Side-chain replacements in a nanobody against a phytohormone-binding protein-like target

The target, a phytohormone-binding protein-like sequence from Pentapetalae: MVKEIKTEAKVSVGIEALWKALAKDVASVTPKVIPNLVKNVEVTEGDGGIGTVFLFNFGSDVPKMSYQKEKIVELDEAVHKIGLQVIEGGHLNFGFSSYKTTFQLTPIQEEERFIMLRCV

The starting nanobody: QVQLVESGGGSVQAGGSLRLSCAASGSIASFGVVAWFRQAPGKGREGVAVIYYGPYYYDAVKGRFTISQDNAKNTLYLQMNSLKPEDTAMYYCAANENPSLFMAIFMSLLAQYWGQGTQVTVSS

A model of the two together, with the target as the first chain:
């Protein structure tokens, strides 16, 4: 059974800056933006395209998760869309048989961006 | 549809305590990610504490602040002890229904709901 949760957020940053953080710089910025949740991020496969695997290692204060691996399974730079599939650990240990998150950035009135989240 | 309203801010001497509340309107049984952020004048918004499968604290407040959630009251709390002048800021609560790791990582940018803020001023 597939459950889908769609959420949207309006943000005041430029679409290219947000895209860079979400799609390009996740491994380098994640420990800086939430340091006591994510200890480090390793790229274990790939070079940033489809098939790239991120290993998120969680800090010692995370009582229920030690790591989560996510793979890029959708990537369209022209329309700012990225899909990430949990392939090991994390949500798969919390009762999910699969877990995929898709982000779609869309300019609206040049000051607004939308993000869509899909959970399985 | 969900509105978040902060309260409990005010002025206090260094070493004092305050308890911030964030009341959620609407029928939210639980959030996937909840957080407190703060912004001092002339500075960017910075993280304070997050609940995402447990509580997490930024280093500046760890050991002094406690984040908690009372689902029966639809209220988030931030207990602030041993306050310092550098804690002076506008404090905002934020929430997101989805438990995505990327939403938790980028909560400051991507949060679905934000409160209006409550001012905390700590004098030396």
């Amino acid at each position: 059974m597939v459950k889908e949760i769609k959420t949207e957020a309006k943000v005041s940053v430029g679409i290219e800056a947000l895209w860079k953080a979400l799609a390009k710089d996740v491994a380098s910025v994640t420990p800086k933006v939430i340091p006591n949740l994510v200890k480090n991020v390793e790229v274990t496969e790939g070079d940033g395209g489809i098939g790239t695997v991120f290993l998120f290692n969680f800090g010692s204060d995370v009582p229920k998760m030690s790591y989560q691996k996510e793979k890029i399974v959708e990537l369209d730079e022209a329309v700012h869309k990225i899909g990430l599939q949990v392939i090991e650990g994390g949500h798969l240990n919390f009762g999910f048989s699969s877990y995929k998150t898709t982000f779609q950035l869309t300019p609206i009135q040049e000051e607004e961006r939308f993000i869509m989240l899909r959970c399985v | 549809q969900v509105q978040l309203v902060e309260s409990g801010g005010g002025s206090v001497q260094a070493g004092g305590s305050l308890r911030l509340s964030c009341a959620a309107s609407g029928s939210i049984a639980s959030f996937g990610v909840v957080a407190w952020f703060r912004q001092a004048p002339g500075k960017g918004r910075e993280g304070v504490a997050v609940i995402y499968y447990g509580p997490y604290y930024y280093d500046a407040v760890k050991g002094r602040f406690t984040i908690s959630q009372d689902n029966a009251k639809n209220t988030l709390y931030l207990q602030m002890n041993s306050l310092k002048p550098e804690d002076t800021a506008m404090y905002y609560c934020a929430a997101n229904e989805n438990p995505s790791l990327f939403m938790a990582i980028f909560m400051s940018l991507l949060a679905q709901y934000w409160g209006q803020g409550t001012q905390v001023t700590v004098s030396s």

The nanobody's CDR3 lies against hydrophobic residues from the target's helices (Leu22, Val29, Val33) and strands (Phe56, Leu84, Phe103), with polar Glu70, Tyr99 and Thr101 alongside. CDR2 meets target loops around Ile34, Asn36, Leu37 and Met65. All structures here are modeled, and every verdict on binding is a prediction from the modeled interface, not a measurement. Numbering runs sequentially along each chain, not by an antibody scheme. Replaced residues always belong to the binder, and the residues they touch to the target.

1. Leu109 to Met. This CDR3 leucine only grazes the target's Val11, Val13 and Leu18. The replacement is predicted to be neutral. Methionine does rest against Leu18, but exchanging one flexible hydrophobe for another at a loose contact seems to matter little, and Leu109 stays.

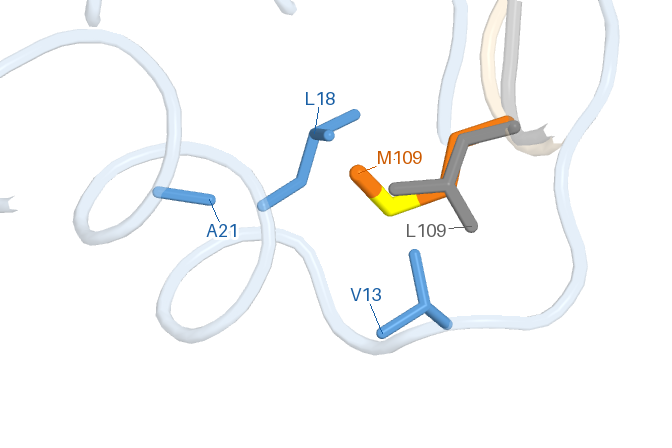
Leu109 to Met beside Val13, Leu18 and Ala21, with the old side chain gray, the new one orange and target residues blue. Throughout, dashed lines are the polar contacts of just the one model drawn; some don't hold up in repeat predictions, and the text doesn't count them.

2. Phe102 to His. The CDR3 phenylalanine sits among the target's Val26, Phe56, Glu70, Leu84 and Phe103. The predicted effect is positive, making this the best design so far. Histidine still contacts Leu84 and Phe103, reaches Thr101 and hydrogen bonds to Glu70. The likely advantage is that it keeps a flat ring in the pocket while giving the carboxylate a partner, which phenylalanine cannot do.

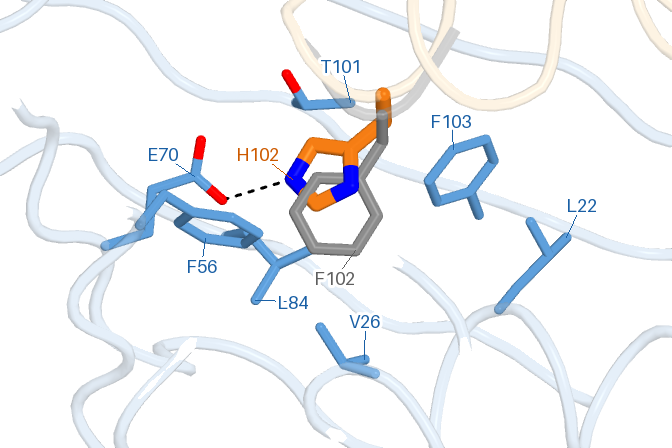
Phe102 to His among the target's Phe56, Glu70, Leu84 and Phe103.

3. Tyr53 to Phe, Asn98 to Lys and Leu110 to Lys. Tyr53 lies against the target's Met65, His91 and Phe94, Asn98 hydrogen bonds to its Tyr99, and Leu110 touches its Phe114. This design is expected to be a far weaker binder and is dropped. The model finds no reliable placement for it, so there are no new contacts to read. Two added charges near a largely hydrophobic site could be responsible, but the three replacements cannot be separated.

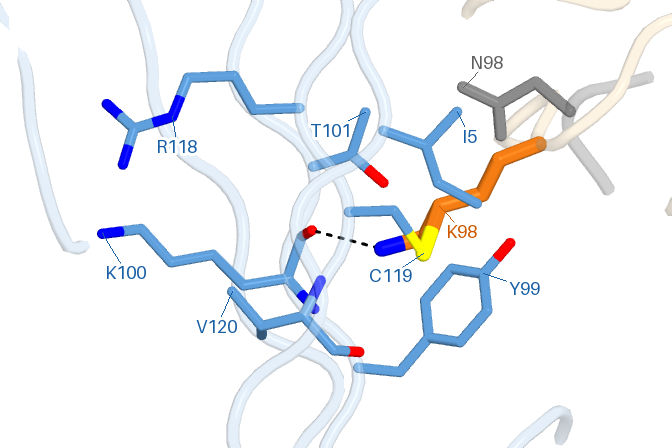
Asn98 to Lys, with the target's Ile5, Tyr99 and Arg118.

4. Ile105 to Val. In CDR3, the isoleucine touches the target's Thr30, Val33 and Val38. By the score, nothing much changes, so Ile105 remains for the next design. Valine keeps Thr30 and Val33 and loses Val38, suggesting that the extra carbon contributes little.

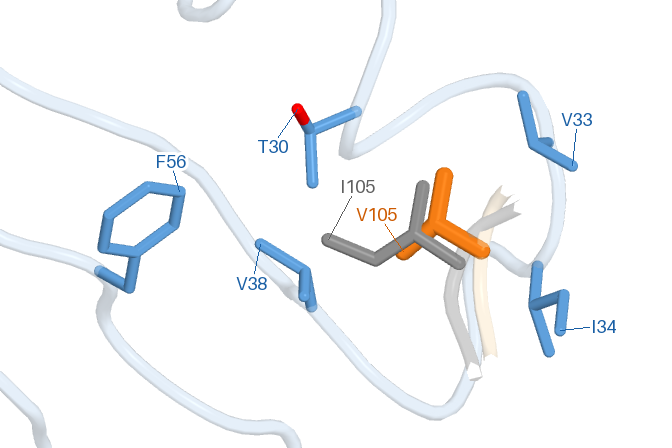
Ile105 to Val near the target's Thr30, Val33 and Val38.

5. Tyr56 to Trp. This CDR2 tyrosine rests on the target's Leu37, Asp61 and Val62. The predicted effect is negligible, and the replacement is not kept. Tryptophan holds Leu37 but trades the other two for Ile34 and Asn36, so the larger ring apparently relocates the contact without improving it.

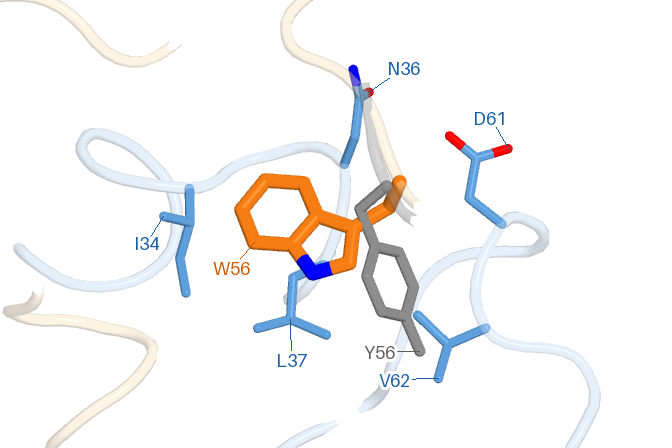
Tyr56 to Trp, with the target's Ile34, Asn36, Leu37 and Val62.

6. Asn98 to Phe. The CDR3 asparagine hydrogen bonds to the target's Tyr99. This replacement is predicted to be deleterious and is discarded. The ring finds Ile5 and Cys119, but the hydrogen bond goes, as does the one from the backbone of neighboring binder Pro99 to the target's His91. The new hydrophobic contact probably fails to pay for the disturbed polar ones.

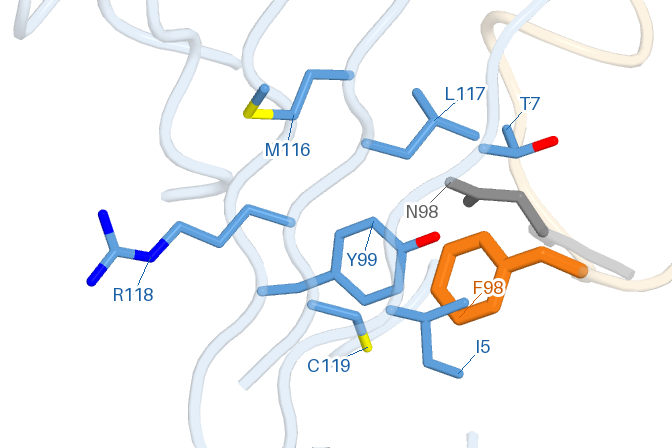
Asn98 to Phe near the target's Ile5, Tyr99 and Cys119.

7. Asp59 to Asn. The aspartate, in CDR2, hydrogen bonds to the target's Asn36. The design comes out about level by the score, and Asp59 is retained. Asparagine makes the same bond, so the charge appears dispensable.

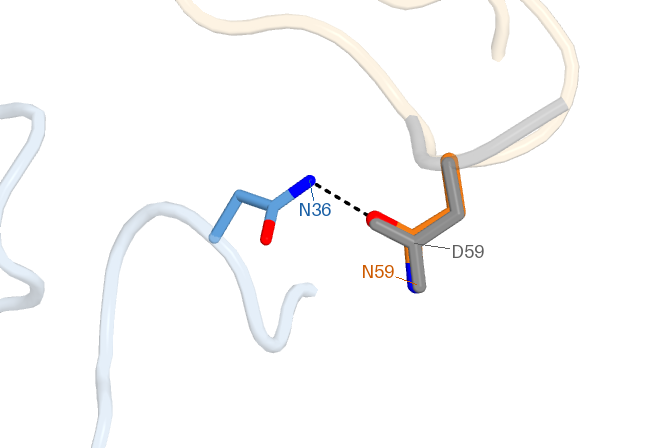
Asp59 to Asn beside the target's Asn36.

8. Ser100 to Thr. This CDR3 serine hydrogen bonds to the target's Thr101 and, through its backbone, to the target's Tyr99. The result is inferior by the score, so serine stays. Threonine keeps both bonds, and the contacts do not explain the loss. Its extra methyl may be awkward in a close-fitting stretch of loop.

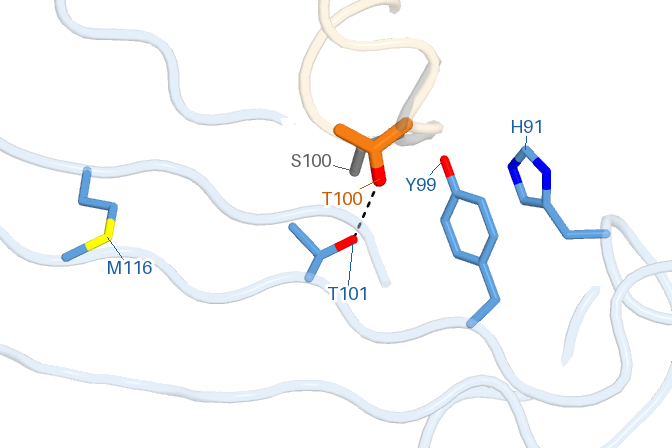
Ser100 to Thr next to the target's Tyr99 and Thr101.

9. Pro99 to Asp, Ile105 to Val and Phe106 to Tyr. Pro99 touches the target's Tyr99 and Arg118 and makes a backbone hydrogen bond to His91. Ile105 contacts Thr30, Val33 and Val38, while Phe106 lies on Leu22 and Val29. The combination is predicted to be beneficial, and all three carry forward in the best design so far. Asp99 keeps the backbone bond and adds a hydrogen bond to the target's Tyr99 and a salt bridge to Arg118. Tyr106 preserves the ring's packing and hydrogen bonds to the backbone of Ala21. Since Val105 was neutral alone, the new polar contacts are the likelier source of the gain, though neither replacement is isolated.

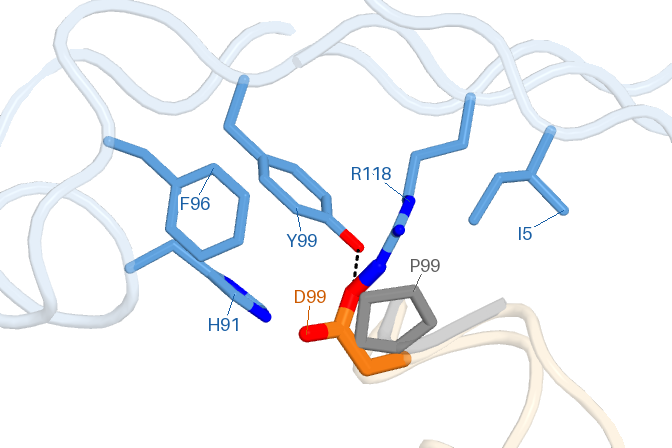
Pro99 to Asp, with the target's His91, Tyr99 and Arg118.

10. Tyr53 to Lys, Tyr56 to Phe and Ser100 to Asn. Tyr53 touches the target's Met65 and Phe94, Tyr56 covers Ile34, Asn36, Leu37 and Val62, and Ser100 bonds to Tyr99 and Thr101. The predicted effect is negative, and none is kept. Phe56 in the binder retains the tyrosine's contacts, but Lys53 leaves Phe94 and Asn100 loses Thr101. Either loss could matter, and the second would fit the earlier preference for serine.

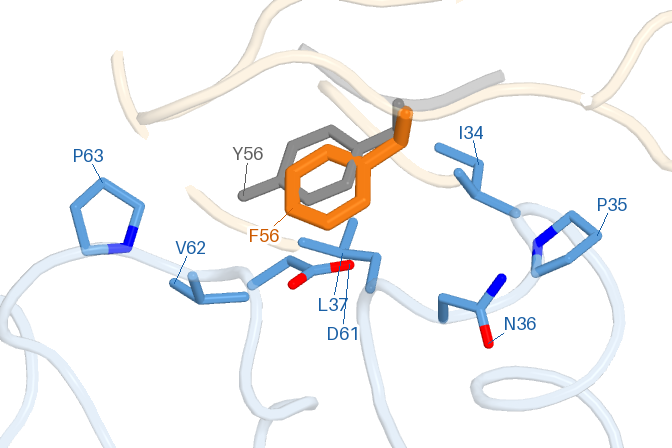
Tyr56 to Phe among the target's Ile34, Asn36, Leu37 and Val62.

11. Tyr106 to Asp. The tyrosine lies on the target's Ala21, Leu22 and Val29 and bonds to the Ala21 backbone. This design is far inferior by the score, so Tyr106 stays. Aspartate only brushes Leu22 and Val33. It likely leaves the helical surface uncovered while putting a charge among nonpolar side chains.

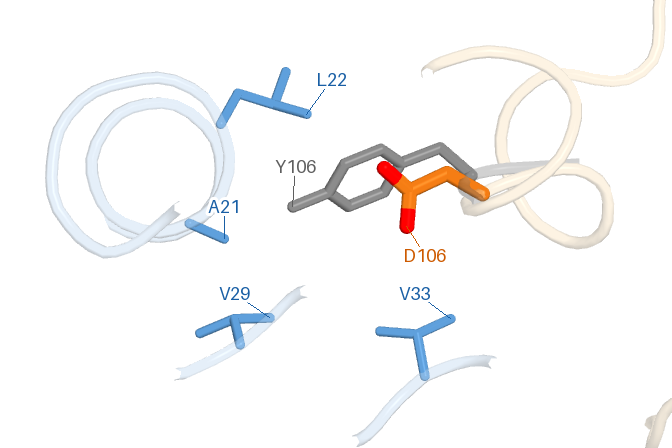
Tyr106 to Asp beside the target's Ala21, Leu22, Val29 and Val33.

12. Asp99 to Glu, Val105 to Leu and Leu109 to Phe. Asp99 engages the target's His91, Tyr99 and Arg118, Val105 touches Thr30 and Val33, and Leu109 has only glancing contacts around Val11 and Leu18. A weaker binder is expected, and the set is dropped. Leu105 adds Ile34 and Leu37, and Phe109 settles on Val11 and Leu18, but Glu99 loses the salt bridge. The longer acid may be misplaced, or the larger hydrophobes may crowd the loop.

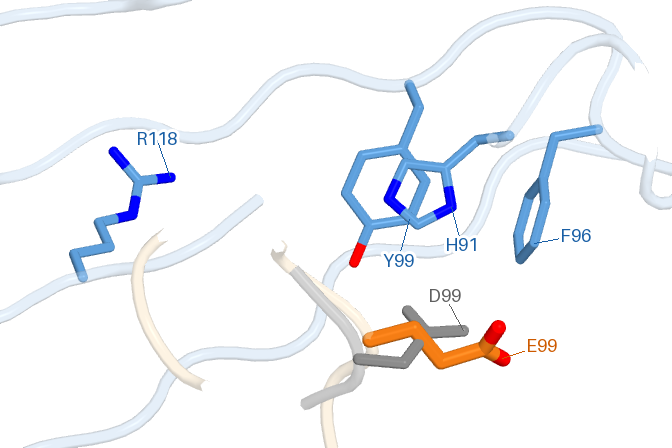
Asp99 to Glu near the target's His91, Phe96, Tyr99 and Arg118.

13. Tyr56 to Val. The tyrosine spans the target's Ile34, Asn36, Leu37 and Val62. This replacement is predicted to be beneficial and joins the best design so far. Valine keeps all but Val62. Nearby, binder Tyr52 and Tyr53 regain contact with the target's His91, and the backbone of binder Tyr57 bonds to Asn36 again, although Tyr58 loses its bond to Val33. A compact side chain may let CDR2 seat better, consistent with tryptophan bringing no gain.

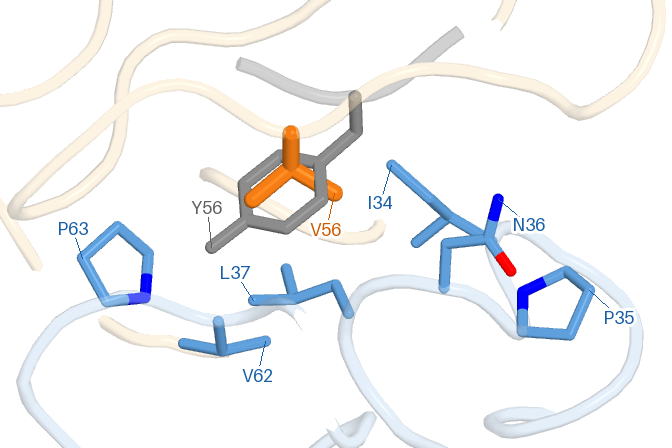
Tyr56 to Val against the target's Ile34, Asn36 and Leu37.

14. Tyr58 to Asn. This CDR2 tyrosine now rests on the target's Ile34. The predicted effect is strongly negative, and the tyrosine is kept. Asparagine hardly reaches Asn36, and in CDR3, Leu101 and Val105 lose their contacts with the target's Leu37 and Ile34. The ring may therefore support packing by both binder loops.

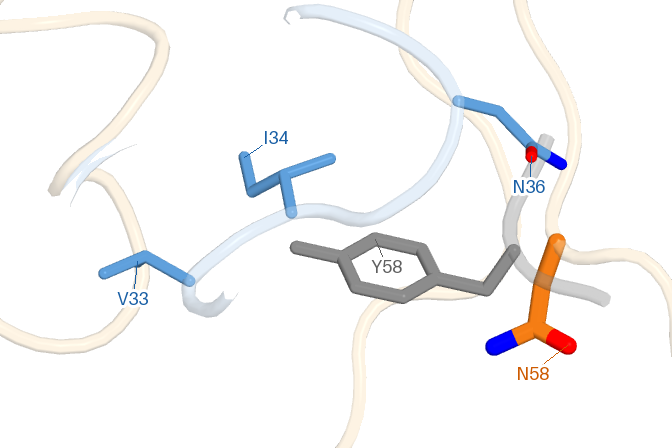
Tyr58 to Asn near the target's Val33, Ile34 and Asn36.

15. Val56 to Tyr, Asp99 to Pro and His102 to Leu. Val56 touches the target's Ile34, Asn36 and Leu37, Asp99 bonds to His91 and Tyr99, and His102 fills the pocket and bonds to Glu70. The design is expected to be a much weaker binder and is not adopted. Tyr56 gives up Ile34, Pro99 cannot bond to the target's Tyr99, and Leu102 keeps only Leu84 and Phe103. Leaving Glu70 unpartnered is a plausible cost, but the two reversions may share the blame.

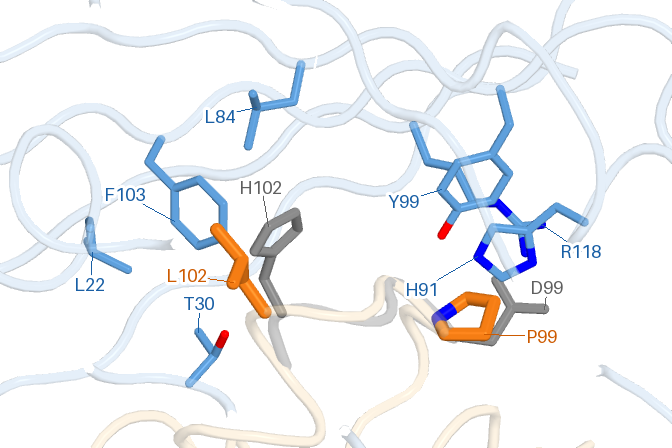
His102 to Leu and Asp99 to Pro, with the target's Leu84, His91, Tyr99 and Phe103.

The best overall is design 13, which carries Val56, Asp99, His102, Val105 and Tyr106. It has a confidently modeled interface and is predicted to bind far better than the starting nanobody.

Its sequence: QVQLVESGGGSVQAGGSLRLSCAASGSIASFGVVAWFRQAPGKGREGVAVIYYGPVYYDAVKGRFTISQDNAKNTLYLQMNSLKPEDTAMYYCAANENDSLHMAVYMSLLAQYWGQGTQVTVSS

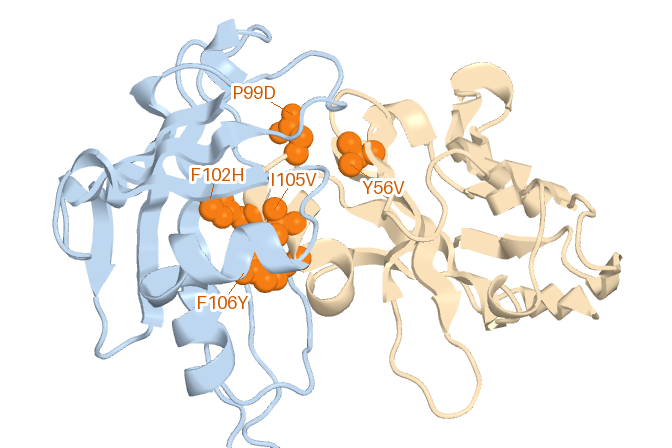
The final complex, with the target pale blue, the binder pale orange and side chains that differ from the start as orange spheres.

For this target, the predictions favor hydrophobic packing with a few well-placed polar groups. In CDR3, they favor histidine at 102 to pair with the target's Glu70, an aromatic ring at 106 over Leu22, and a modest aliphatic side chain at 105. Along the target's His91, Tyr99 and Thr101, they favor the short polar run of Asn98, Asp99 and Ser100. Support for Asp99 comes only from combined replacements, and its salt bridge is absent from the final model. In CDR2, they favor compact valine at 56, tyrosine at 58 against the target's Ile34, and a hydrogen-bonding residue at 59 for Asn36. The changes to avoid are shrinking the rings at 58 or 106 to small polar or charged groups, and adding bulk at 98 or 100.